Q: The target is Immunity protein 10 from Micromonosporaceae: MPIEFVAHVTGVDDEDCLVAGIAERADGTGRALIFQAGQEPPDDQDVRLGLDTYCLVTENHGTAYGCVRELTIDGDRLHLEVSADALDDLGLTDTAIRVRLAVPPASIEVLRDHLGRILIYGRADARPAVLRL

The starting binder is a nanobody: EVQLVESGGGLVQPGRSLTLSCAASGFQIWLFDVGWYRQAPGKQRELVAAIAGGVEKYADSVKGRFTISRDNAKNSIYLQMNSLRPEDTALYYCARLNHVPRPSEKIYWGQGTQVTVSS

Predicted structure:
Amino acid sequence: MPIEFVAHVTGVDDEDCLVAGIAERADGTGRALIFQAGQEPPDDQDVRLGLDTYCLVTENHGTAYGCVRELTIDGDRLHLEVSADALDDLGLTDTAIRVRLAVPPASIEVLRDHLGRILIYGRADARPAVLRL
Amino acid sequence: EVQLVESGGGLVQPGRSLTLSCAASGFQIWLFDVGWYRQAPGKQRELVAAIAGGVEKYADSVKGRFTISRDNAKNSIYLQMNSLRPEDTALYYCARLNHVPRPSEKIYWGQGTQVTVSS
């Protein structure tokens, strides 16, 4: 059963790291998906430690690296598919996540821009097989 | 510019309470892990409490006495300190943490607010 929620909050940050966040409620309750990537190429230590990809963080502090198989945004609808082996790390019950983005179109456009930069960071084999923004 | 400004410190008697506040600007606190650290004279700065995602974490020495909270709308982080003891005397810092990347361990700190517990 796909995980489904309505996001009333989005945010981005690019001062230090690239960050894009999608959340159900402004008060911090409910579902949240936060994508992060570095702005400098991974170094040799990053590669050895498996930190040479973007990461996804969920509302329960679950974290997984390079785990996005598919991310699409069509209008105000976002579809995310994660690797099955990331479920435990993310604290998720299903690999499929569907979000209705109940935010202004300008916010969706900013989100598209940042996600496009985040999800291609690092190892090429960690890039989503489907990325349609 | 990332800024964290602490307030609410002071001199209090043992057993009393204080609430520390941290006003954040230049970033949205919900996108990051946030927390409180403290440093007593001659000691290393230590974690007191943190909010990581929706999860609260506490140092063993403060569990049951201190409560961290945040107000995303006010972009503010709080530390409620109950049953204060002399060993809680320290400079308390608000902090912002990143998950990524691990090798670049940049922590953003405030200037600190002094808490002194003495009779």

Where does it sit?

A: It covers target strands that include V9 to D13, V19 to A23, I34, Q36 and H61, and reaches loops carrying the acidic D16 and E59. Numbering runs sequentially along each chain, with no antibody scheme. All structures and effects on binding here are computed predictions, not laboratory measurements.

Q: In the binder's CDR1, W30 lies against target V9, T10, G21, I22 and A23. Does W30->Y reduce affinity?

A: Yes, predicted affinity falls sharply. No reliable pose emerges, so the tyrosine's contacts are unknown. Its single ring probably cannot cover the patch that tryptophan spans.

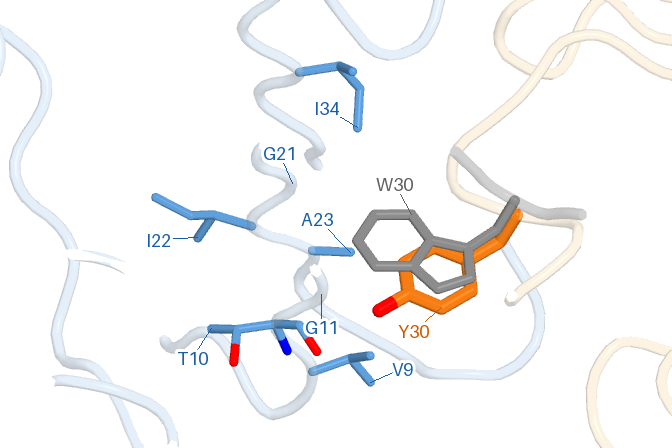
W30->Y near target V9, T10, G21, I22 and A23, with the old side chain gray, the new one orange and target residues blue. These views use one predicted model apiece and draw its polar contacts as dashes; some don't hold up in repeat predictions, and the text doesn't count them.

Q: G53 in CDR2 only grazes target E59 and H61. Does G53->A improve on the starting design?

A: Yes, predicted binding improves, and the replacement is carried forward. Alanine rests against target H61 and CDR3 gains contacts, although binder G54 loses its backbone hydrogen bond to target E59. A small side chain may fill a gap and steady the loop.

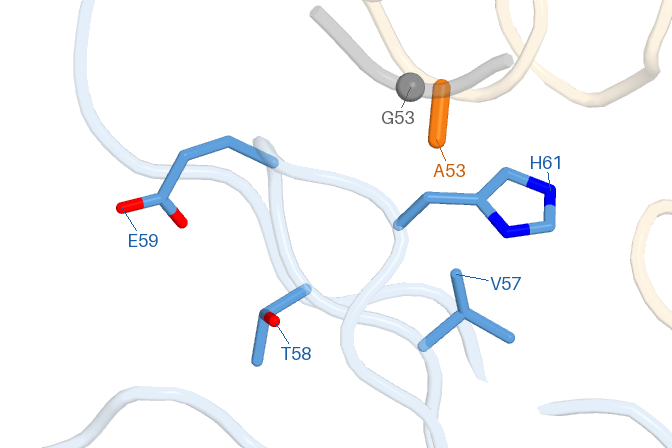
G53->A with target V57, T58, E59 and H61.

Q: R96 in CDR3 forms a salt bridge with target D13. What is the binding outcome of R96->S?

A: A large predicted reduction. Serine makes no lasting contact, and binder R102 and P103 lose touch with target L51 and L49, respectively. A positive charge that reaches D13 seems to help anchor the loop.

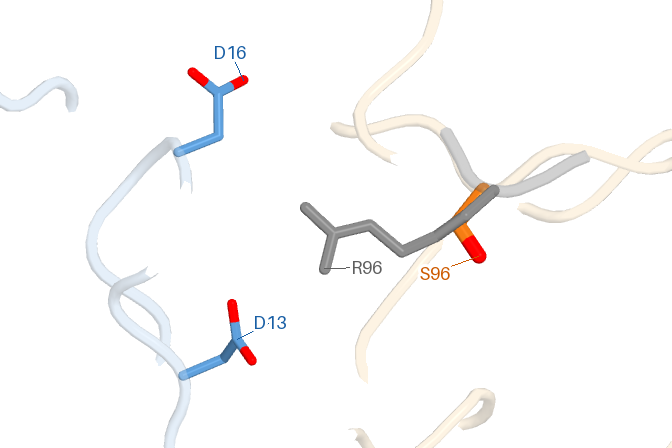
R96->S with target D13 and D16.

Q: F27 in CDR1 just brushes target D13. If we swap in F27->S, does the binder hold on any differently?

A: Yes, its modelled grip weakens. Serine hydrogen-bonds to D13, but CDR3 loses contacts with target C17, Q36 and L49. The phenylalanine may support the shape of the binder's own loops.

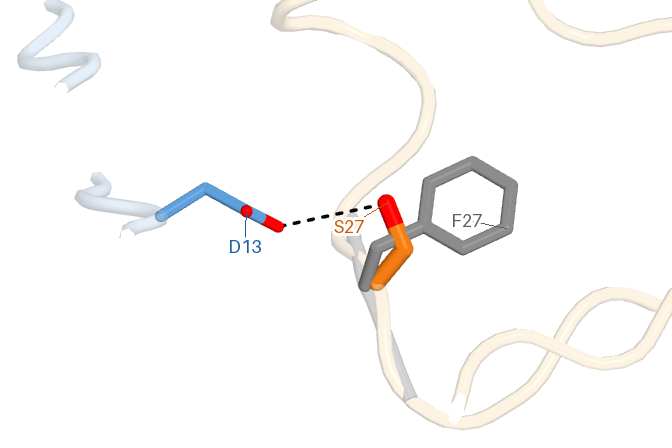
F27->S beside target D13.

Q: R102 in CDR3 lies against target G38 and L51 and hydrogen-bonds to the backbone of target T53. Does R102->S reduce affinity?

A: Yes, it is predicted to. Serine hydrogen-bonds to target D16 instead, while binder H99 leaves target I34 and binder V100 loses its backbone bond to target Q36. Arginine's reach probably helps keep CDR3 seated.

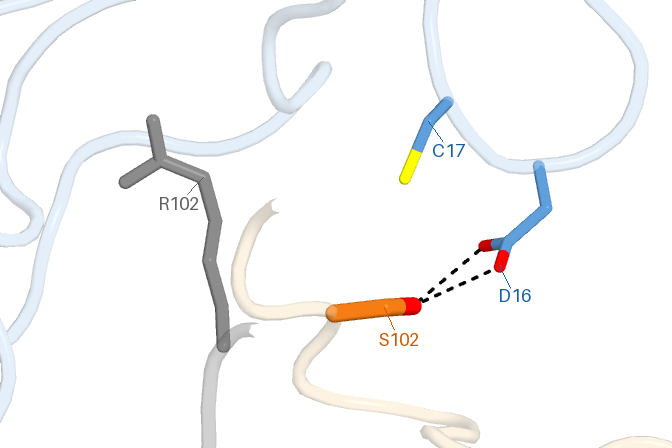
R102->S near target D16 and C17, with the old binder laid onto the new pose.

Q: Binder V100, besides that bond to Q36, nestles against target C55 and Y65. Compared with the best design so far, does V100->F bind better?

A: No, computed binding declines. The ring adds contact with target Q36 and T63, but binder positions 99 and 100 both lose their backbone hydrogen bonds to Q36. The extra bulk likely shifts the loop.

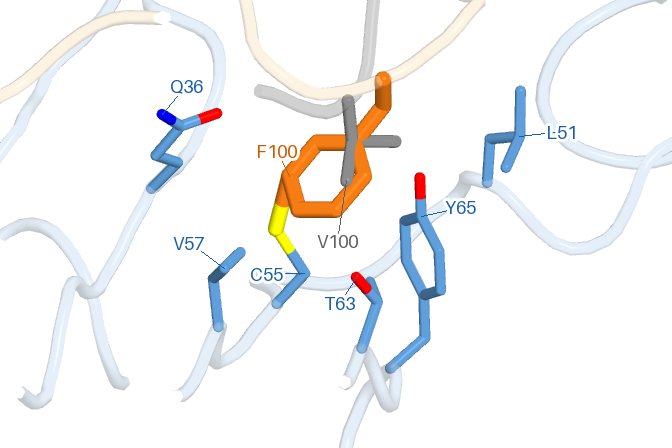
V100->F among target Q36, C55, T63 and Y65.

Q: G54 in CDR2 now makes only glancing contact with target E59. What comes of G54->Q?

A: A predicted improvement, so Q54 joins A53 in the best design so far. Glutamine hydrogen-bonds to the backbone of target G28 and G30 and lies against G28, T29 and E59. The backbone-to-backbone bond with E59 also returns. An amide plausibly suits this loop, whose glycines leave backbone groups accessible.

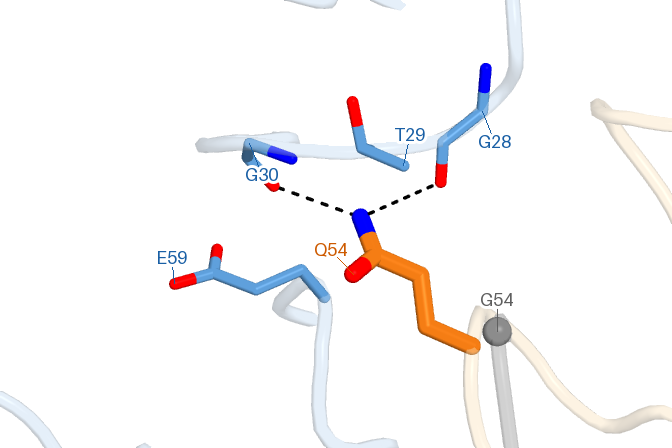
G54->Q with target G28, T29, G30 and E59.

Q: L31 in CDR1 touches target G11, V12 and V19. With L31->V, does the binder's hold change?

A: Yes, it is expected to loosen. Valine keeps G11 and V19 but no longer reaches V12. Both side chains are hydrophobic, so leucine's extra length appears to be what matters.

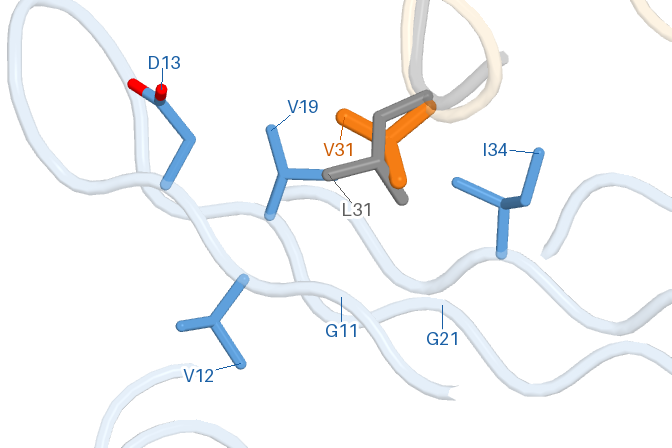
L31->V with target G11, V12 and V19.

Q: E105 in CDR3 sits against target D16, putting two negative charges close together. Does E105->N reduce affinity?

A: No, predicted affinity stays about as it is, and E105 remains. Asparagine removes the charge conflict and hydrogen-bonds to D16, but binder R102 loses a hydrogen bond to target Y121. The gain and loss may cancel.

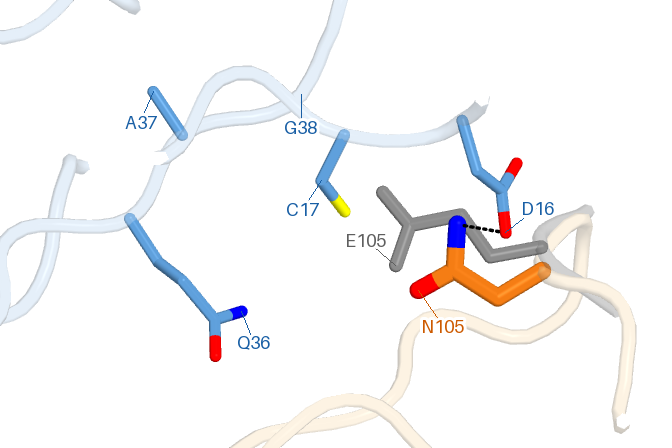
E105->N near target D16, C17 and Q36.

Q: H99 in CDR3 contacts target I34 and V57, and its backbone bonds to target Q36. Does H99->L improve on the best design so far?

A: Yes, modelled binding improves, and L99 is kept alongside A53 and Q54. Leucine retains those contacts and adds both packing and a backbone hydrogen bond with target H61. Elsewhere, binder V2 meets target E15, binder L31 reaches target I34, and binder R96 regains its salt bridge to target D13. A nonpolar side chain probably matches I34 and V57 better than histidine does.

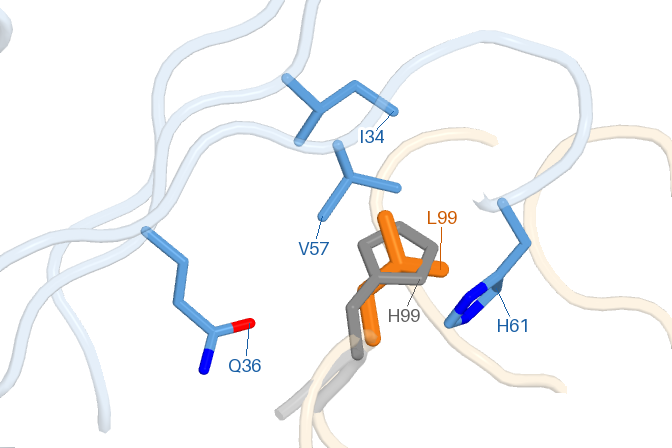
H99->L among target I34, Q36, V57 and H61.

Q: P101 in CDR3 hardly meets target L51. What is the binding outcome of P101->Y?

A: A predicted reduction. Tyrosine only skims target L51 and Y65, while binder L99 loses its backbone bond to target Q36 and binder P103 leaves target L49. Proline's rigidity may position its neighbors.

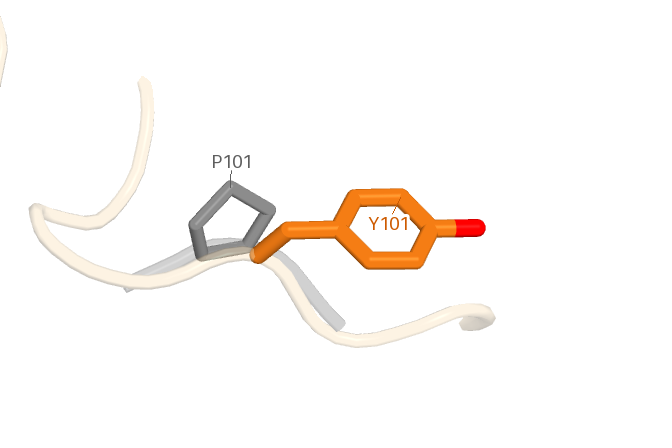
P101->Y, with no target residue close enough to be drawn.

Q: Binder A53 now rests on target E59 and H61. If we swap in A53->S, does it hold on any differently?

A: Not really; the predicted hold is much the same, and alanine stays. Serine keeps both contacts and adds a hydrogen bond to the backbone of target T58. That bond may only repay the cost of taking water off the hydroxyl.

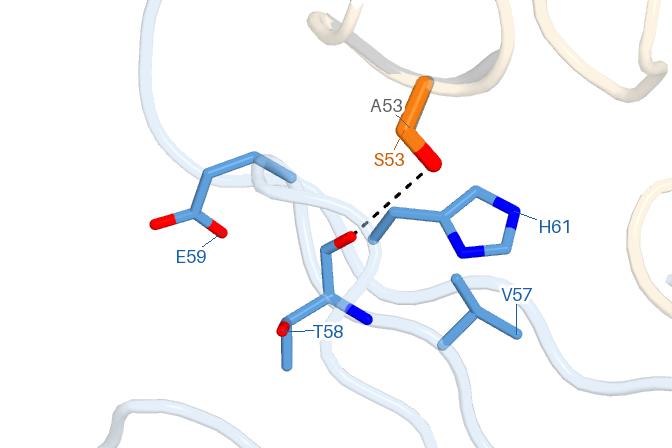
A53->S with target T58, E59 and H61.

Q: Binder Q54 bonds to the backbone of target G28, G30 and E59 and touches T29. Does Q54->N reduce affinity?

A: No, computed affinity is about level, and glutamine stays. Asparagine hydrogen-bonds to the backbone of G28 and E59, though the contacts with T29 and G30 go. Either amide seems able to engage this loop well enough.

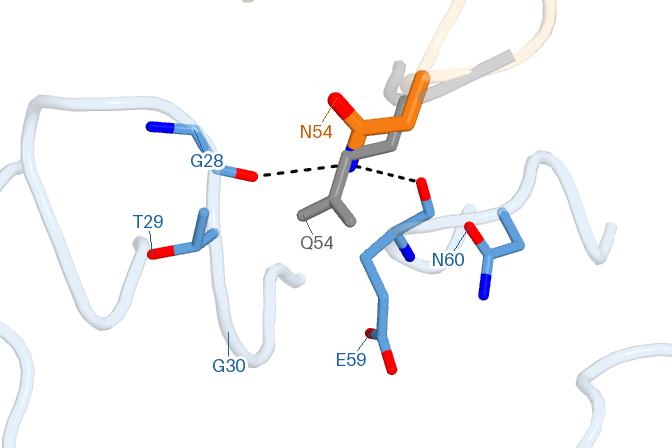
Q54->N with target G28, T29, G30 and E59.

Q: Binder V100 still sits against target C55 and Y65, its backbone bonded to Q36. Does V100->M bind better than the best design so far?

A: No, predicted binding declines steeply. Methionine keeps those contacts and adds target T63, but binder W30 and L31 both lose target I34. As with phenylalanine, a larger side chain here seems to disturb the fit elsewhere.

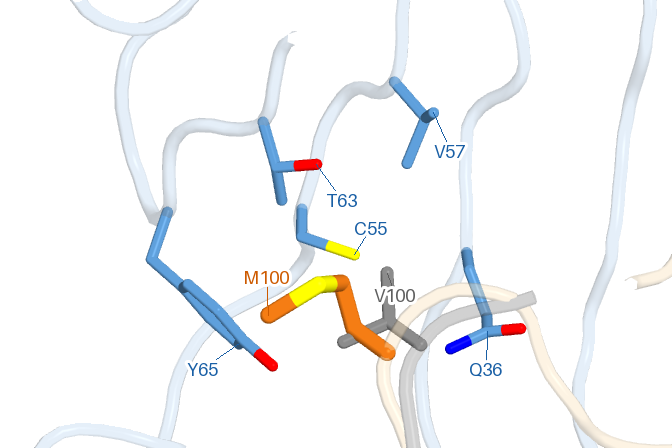
V100->M among target Q36, C55, T63 and Y65.

Q: A52 in CDR2 is now only lightly in touch with target H61. What does A52->Y do to binding?

A: It brings a large predicted reduction. Tyrosine lies against H61 and binder D33 gains a hydrogen bond to that histidine, while binder L31 loses target I34. Crowding is possible, but the contacts do not explain so large a drop.

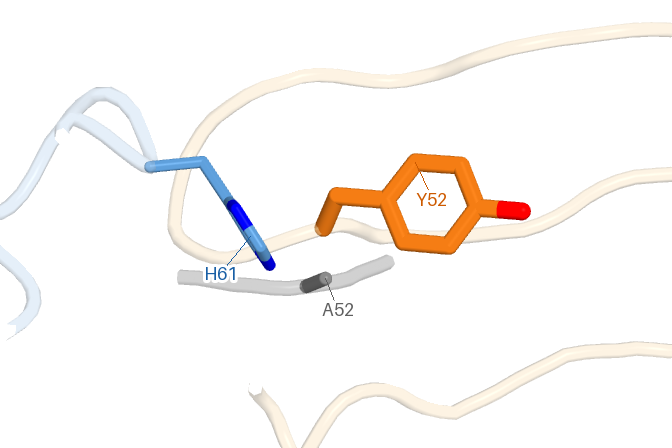
A52->Y beside target H61.

Q: F32 in CDR1 lies against target D13 and V19. With F32->Y, does the binder hold on differently?

A: Yes, its modelled hold is far weaker. Tyrosine keeps V19 and hydrogen-bonds to D13. Binder R96 gains a salt bridge to target D16, but binder N98 loses its bond there and binder L31 leaves target I34. The added hydroxyl may unsettle the polar network around these aspartates.

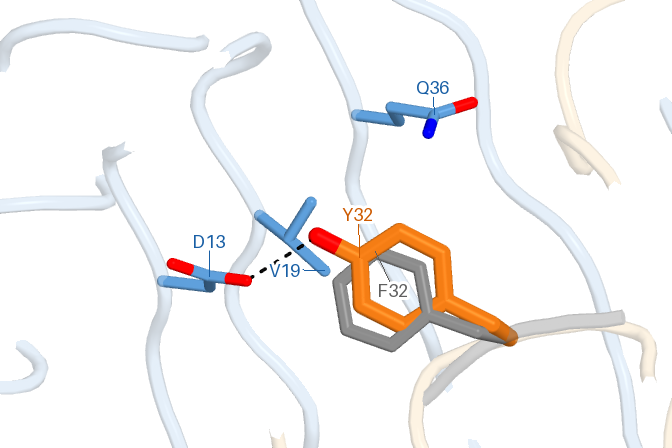
F32->Y with target D13, V19 and Q36.

Q: Binder R96 pairs with the charge of target D13. Does R96->K reduce affinity?

A: No, expected affinity is about the same, and arginine stays. Lysine forms the same salt bridge. Together with the serine result, this suggests that the position needs a long, positive side chain, and that either one serves.

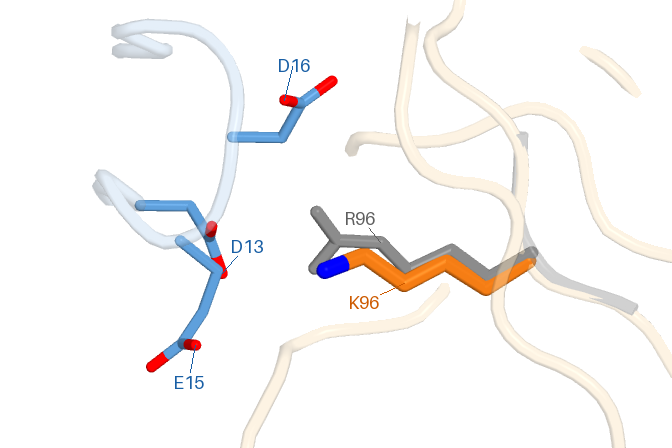
R96->K with target D13, E15 and D16.

Q: Which design is best overall?

A: The one combining G53->A, G54->Q and H99->L, which is predicted to bind far better than the start and has a confidently modelled interface. Its sequence is: EVQLVESGGGLVQPGRSLTLSCAASGFQIWLFDVGWYRQAPGKQRELVAAIAAQVEKYADSVKGRFTISRDNAKNSIYLQMNSLRPEDTALYYCARLNLVPRPSEKIYWGQGTQVTVSS

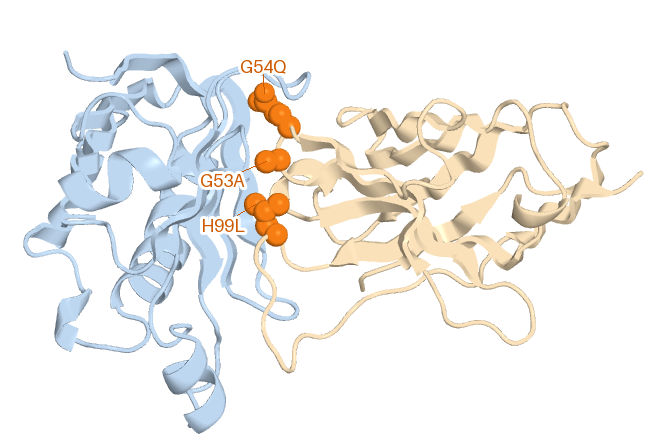
The whole final complex, with the target pale blue, the binder pale orange and the side chains that differ from the start as orange spheres.

Q: What does this target want from a binder?

A: The predictions favor closely fitted hydrophobic side chains on the target's strands. In CDR1, that means W30, L31 and F32 over the patch around target V9, V12, V19 and I34. In CDR3, it means leucine at 99 against target I34, V57 and H61, and a compact valine at 100 against target C55 and Y65, with both backbones bonded to target Q36.

Around that core, they favor arginine or lysine at binder position 96 for target D13, the long arginine at 102, alanine or serine at 53, and an amide at 54 for the target backbone near G28. Binder F27 and P101 are worth keeping despite their slight contact, possibly because they shape the loops.

They disfavor extra bulk at binder positions 52 and 100, shorter side chains at 31 and 102, loss of the charge at 96, and tyrosine in place of W30 or F32. An added hydrogen bond does not by itself improve predicted binding, particularly when contacts elsewhere are lost.